The target was an immunoglobulin V-set domain-containing protein from Elapidae: QCYLLWVMKWAFEFSKLSVDHLITKSGENVTFKYWSNSDVAVNRMTWERVQPDCVDLIIQCADSEMPVYGSDYQNRVECISESSILLRDVTASDYGMYRFSYHKVNGENGTGWIKLTTNSNGKLKESI

The starting design was a 66-residue minibinder: SSPNNEDVIELLQIFLKQLSRLYRKLEEMYKKSSEEGKKKIKKLMEEVEVQKREVKEKIEKVKAQQ

The site on the target combined a hydrophobic helical stretch (L4, L5, V7, M8), loop residues between W10 and V19, the segment from V50 to V55, and the strand residues H21, M97, W113 and K115. The binder laid its first helix across this surface, with the second helix touching one side. All structures and binding effects described here came from computation, not experiment. Each mutant was compared with the parent sequence, meaning the best design at that point, and mutations always refer to the binder.

Consider I14V. Relative to the parent sequence, its predicted affinity was lower. In the binder's first helix, I14 had lain against target P52 and M97, whereas valine reached only P52. Being one carbon shorter, it probably filled the space less well, and isoleucine was retained.

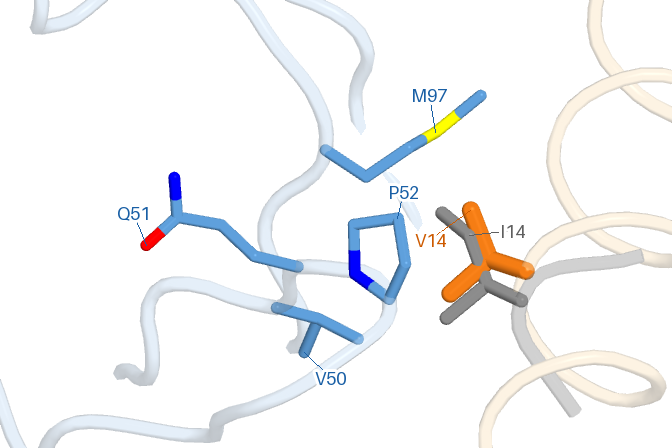
I14V near target P52 and M97, with the old side chain in gray, the new one in orange and target residues in blue. The close-ups each come from a single predicted structure, whose polar contacts are dashed; the discussion ignores those that don't recur across predictions.

Introducing Q18L increased the predicted affinity. One turn further along the helix, glutamine had hydrogen-bonded to the backbone of target L5, Q51 and P52. Leucine gave up those bonds and nestled among target V7, P52, D53, C54 and V55. This largely nonpolar pocket apparently rewarded hydrophobic burial more than hydrogen bonding, even though binder E10 and I14 lost touch with target M97. Q18L entered the parent sequence.

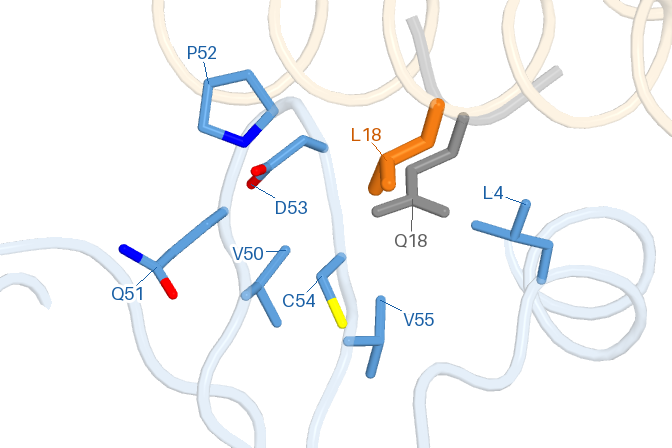
Q18L beside target L4 and residues V50 to V55.

The V8S/L22F mutant was predicted to reduce affinity. Binder V8 had rested on target L17 and S18, and serine exchanged that packing for a hydrogen bond to the L17 backbone. Phenylalanine at binder position 22 met the same target residues as leucine had: L4, L5 and M8. Either the lost nonpolar surface or the bulkier ring could have been responsible, and neither mutation was kept.

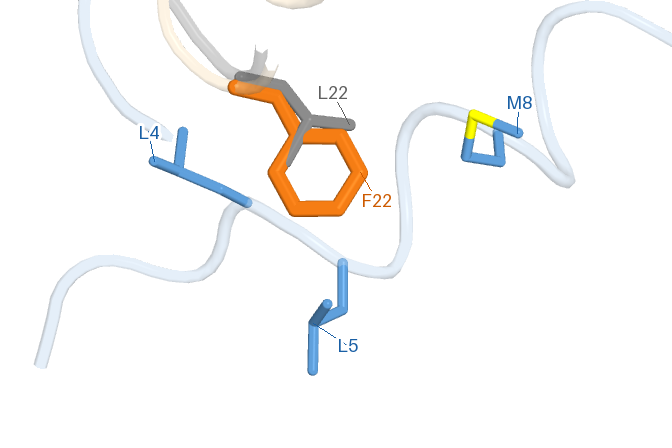
L22F against target L4, L5 and M8.

With N4Y/D7I/Q51M, predicted binding suffered greatly, and the binder could no longer be placed reliably. Binder N4 had only grazed the target, but D7 had made a hydrogen bond to target H21 and a salt bridge with K115. In the second helix, binder Q51 had bonded to the backbone of target M8. Three polar side chains had been replaced at once, so the loss could not be assigned to any one. The mutant was discarded.

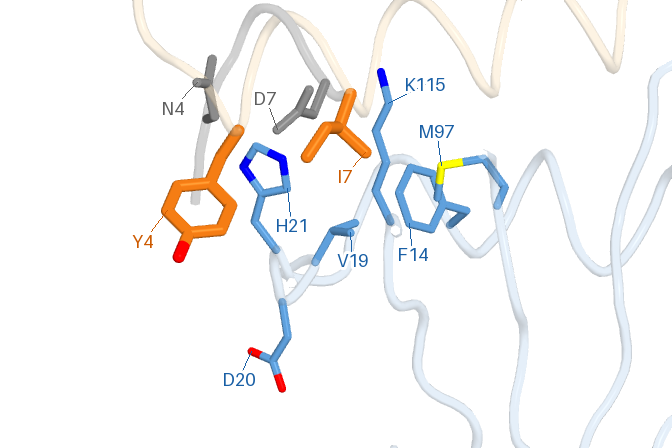
D7I and N4Y near target V19, H21 and K115.

For F15I/E54R, the prediction was improved binding. Binder F15 had touched target W10, F14 and W113, while isoleucine touched only W10. In the second helix, E54 had lacked a stable contact, and arginine reached the backbone of target A11 with a hydrogen bond. Binder L19 also gained target M8. The new bond or a better fit of the smaller side chain may have helped, and both mutations were carried forward.

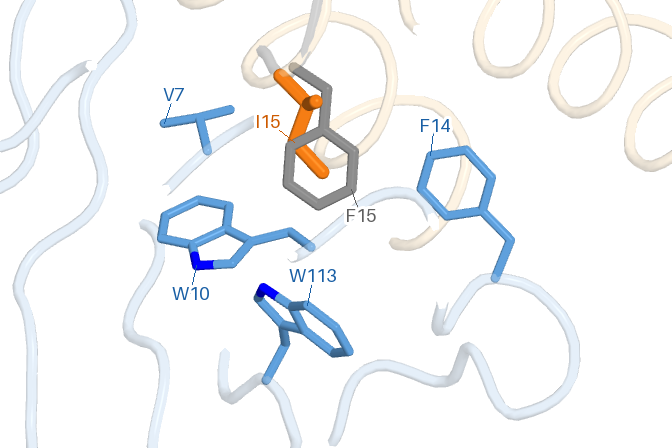
F15I among target V7, W10, F14 and W113.

Consider next K17S/E47Q/Q51N, which raised the computed affinity. Serine at binder position 17 stayed against target P52 and added a hydrogen bond to its backbone. In the second helix, Q47 settled onto target M8, which glutamate had only brushed, and N51 lay on target F12 instead of A11. Binder L18 also gained target L4 and W10 while losing V7. Small or neutral polar groups plausibly suited these margins of a hydrophobic site, though their separate effects were unknown. All three joined the parent sequence.

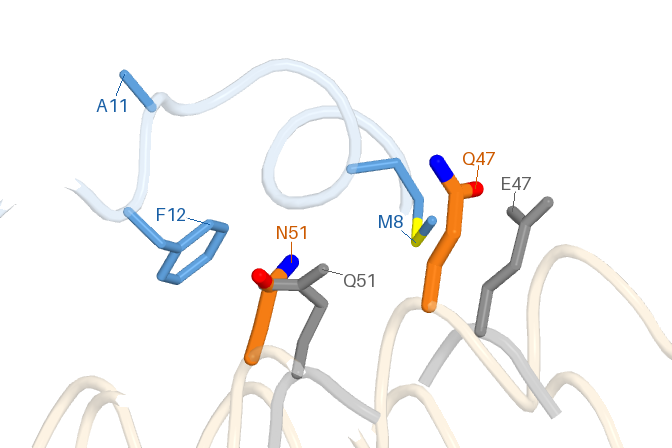
Q51N and E47Q beside target M8, A11 and F12.

Introducing D7L/K25Q left the predicted affinity about the same. Leucine at binder position 7 surrendered the hydrogen bond to target H21 and the salt bridge with K115, but packed against both residues and V19. Glutamine at position 25 touched target L4, as lysine had. New packing may have offset the lost polar bonds. The parent sequence stood.

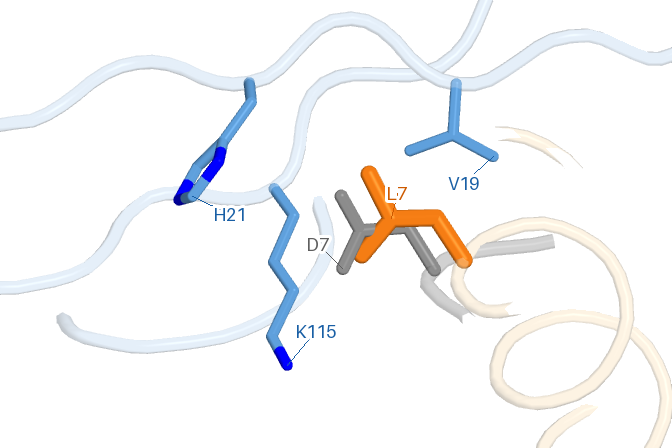
D7L beside target V19, H21 and K115.

In complex with the target, E10Q/K58L was predicted to bind far more weakly, and the binder shifted position. Neutralizing binder E10 removed its salt bridge with target K115. Binder K58 had packed on target F14 and bonded to its backbone, whereas leucine, which has no side-chain donor, ended up at target L4. These two polar links may together have held the binder in register. Both original residues were retained.

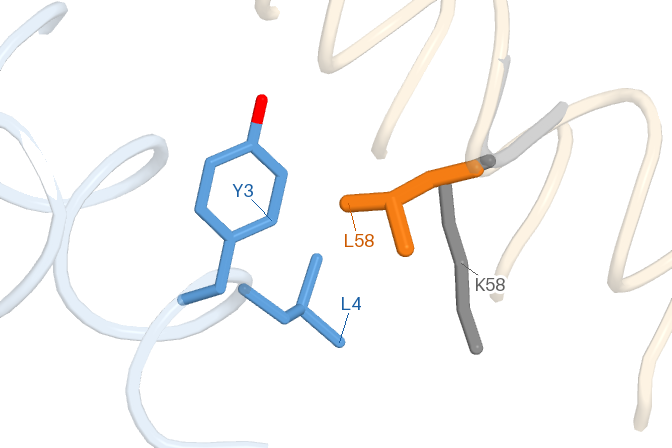
K58L near target Y3 and L4, with the old binder superimposed on the new pose.

As for V50S, predicted binding was essentially unaffected. Neither valine nor serine at this position in the binder's second helix made a lasting contact with the target, which probably explained the indifference. The mutation was not adopted.

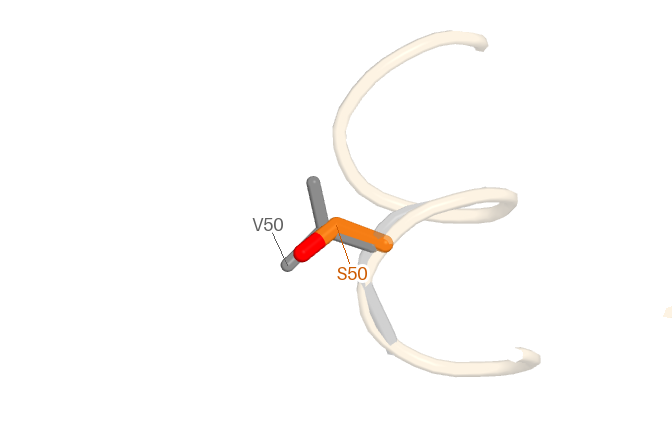
V50S, with no target residue close enough to be drawn.

For V8L/L19R/R54I, the prediction was weakened binding. Leucine at binder position 8 kept target L17 but lost S18. Arginine at position 19 left target F12 to pack on V7 and bond to its backbone, while I54 gained packing on target F14. Placing a charge in such hydrophobic surroundings may have been costly, but the other two mutations could also have contributed. The parent sequence was unchanged.

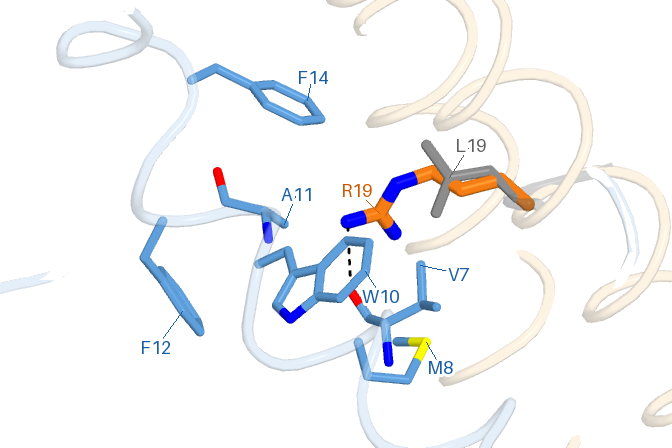
L19R among target V7, M8, W10, F12 and F14.

Consider G37A. The modelled affinity was neither clearly raised nor lowered. Alanine generally favors a helix more than glycine does, but this position in the binder's second helix made no persistent target contact with either residue. Glycine stayed.

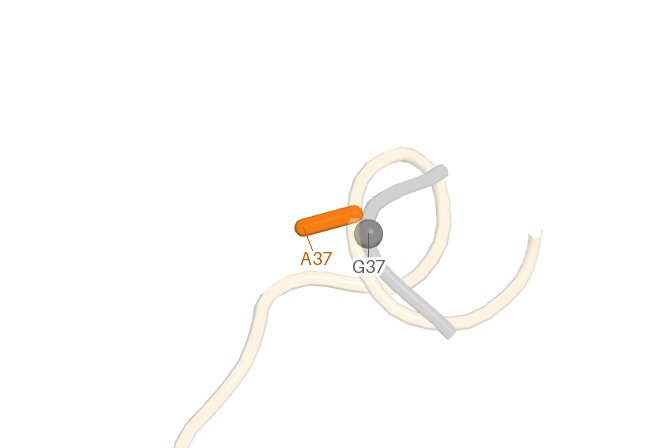
G37A, with no target residue near enough to be shown.

Introducing L18E/R21A sharply decreased the predicted affinity and left no dependable model of the complex. Binder L18 had been surrounded by target L4, W10 and P52 to V55, and R21 had leaned on target D53. Glutamate would bring a negative charge into a mostly nonpolar pocket beside that aspartate, just as the neighboring positive charge was removed. This was a likely reason for the loss, and the pair was dropped.

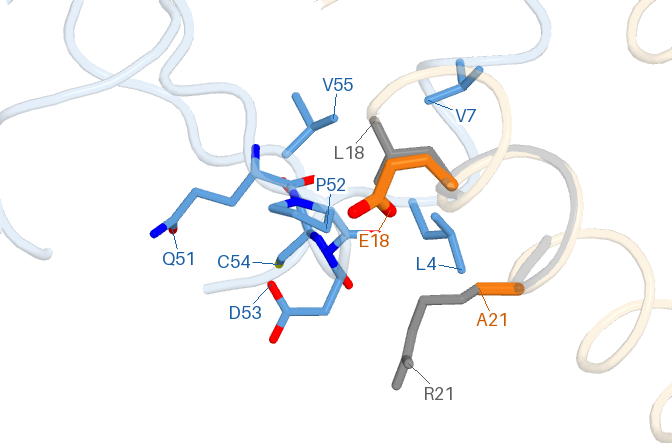
L18E and R21A near target L4 and P52 to V55, with the mutant superimposed on the earlier design's pose.

The single mutant D7L was predicted to be roughly neutral for affinity. Leucine again traded the aspartate's polar bonds for packing on target V19, H21 and K115. With no partner mutation, this showed that the charge at binder position 7 was dispensable in the model, perhaps because binder E10 still engaged target K115. With no gain, aspartate remained.

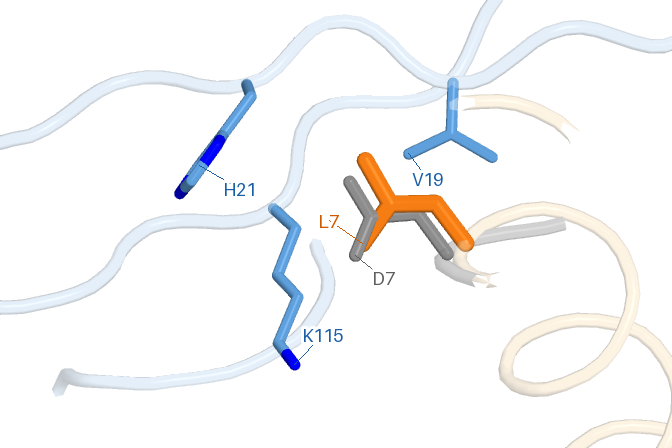
D7L alone, against target V19, H21 and K115.

On the matter of V8H/L18E/R21Y, predicted binding suffered heavily, with no trustworthy placement of the binder. The mutations replaced the residues that had covered target L17 and S18, filled the pocket by P52, and touched D53. Both mutants containing L18E had lost a defined pose, which pointed toward the buried charge, although it was never tested alone. None of the three was kept.

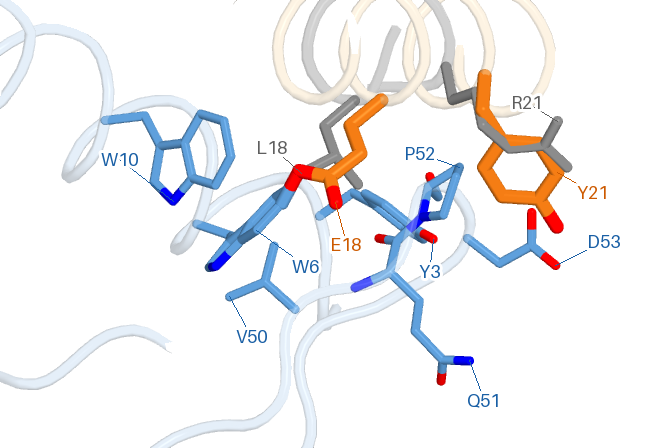
L18E and R21Y near target W10, P52 and D53.

For L11K, the prediction was greatly weakened binding, again without a reliable pose. In the binder's first helix, L11 had sat among target L17, V19, M97 and W113. Lysine would have to bury its charge in that hydrophobic cluster, close to the like charge of target K115. Here a single mutation was enough to disrupt the modelled complex, and leucine was retained.

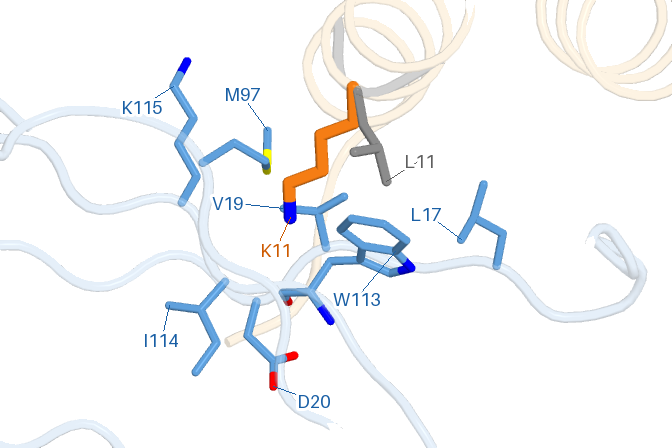
L11K near target L17, V19, M97, W113 and K115, with the mutant superimposed on the earlier design's pose.

Consider D7I/L26M, whose predicted affinity stayed close to that of the parent sequence. Like leucine, isoleucine at binder position 7 packed on target V19, H21 and K115. Methionine at position 26 reached target M8, where leucine had only skimmed L5. The tolerance of D7I here suggested that it had not been the sole cause of the N4Y/D7I/Q51M result, though the background differed. Neither mutation was adopted.

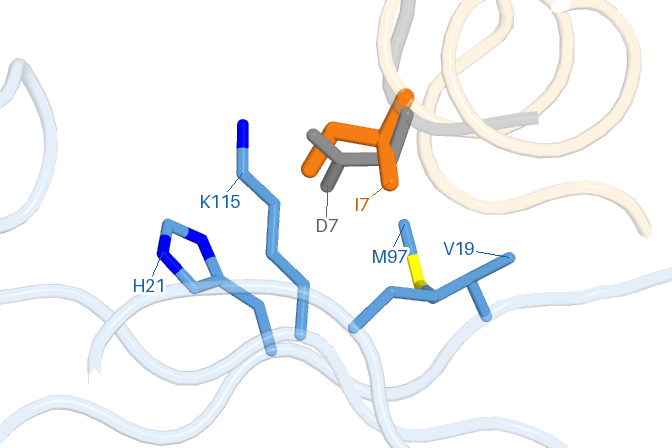
D7I beside target V19, H21, M97 and K115.

The best design overall carried F15I/K17S/Q18L/E47Q/Q51N/E54R. It was predicted to bind far better than the starting design, with a confidently modelled interface.

Its sequence was: SSPNNEDVIELLQIILSLLSRLYRKLEEMYKKSSEEGKKKIKKLMEQVEVNKRRVKEKIEKVKAQQ

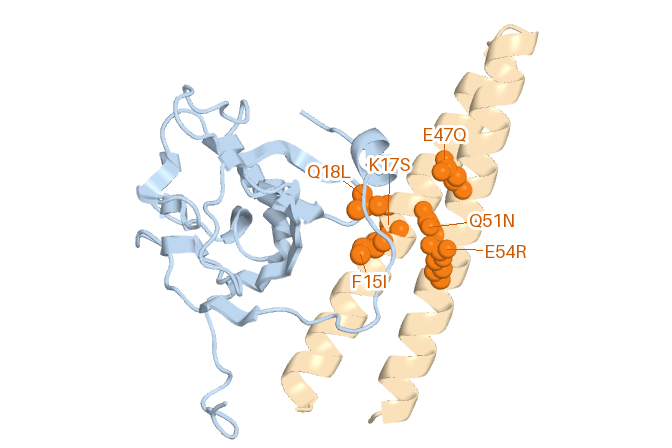
The final complex, with the target in pale blue, the binder in pale orange and side chains that differ from the start as orange spheres.

For this target, the predictions favored a hydrophobic stripe along the binder's first helix. The clearest preferences were leucine at 11 against target L17, V19, M97 and W113, leucine at 18 in the pocket by target P52 to V55, and isoleucine over valine at 14. Binder V8, L12, I15, L19 and L22 extended the stripe, while L44, V48 and V55 in the second helix covered target M8, F12 and F14.

Around that core, the predictions favored keeping binder E10, paired with target K115, and K58, bonded to the target F14 backbone. Small or neutral polar residues at binder positions 17, 47 and 51 were favored as a group, as was I15 together with R54, although R54 held no steady contact in the final model. Position 7 accepted aspartate or a branched hydrophobic residue, and the substitutions at 37 and 50, away from the target, made little difference. The changes to avoid were a charge at 11, probably also at 18, and the joint removal of E10 and K58.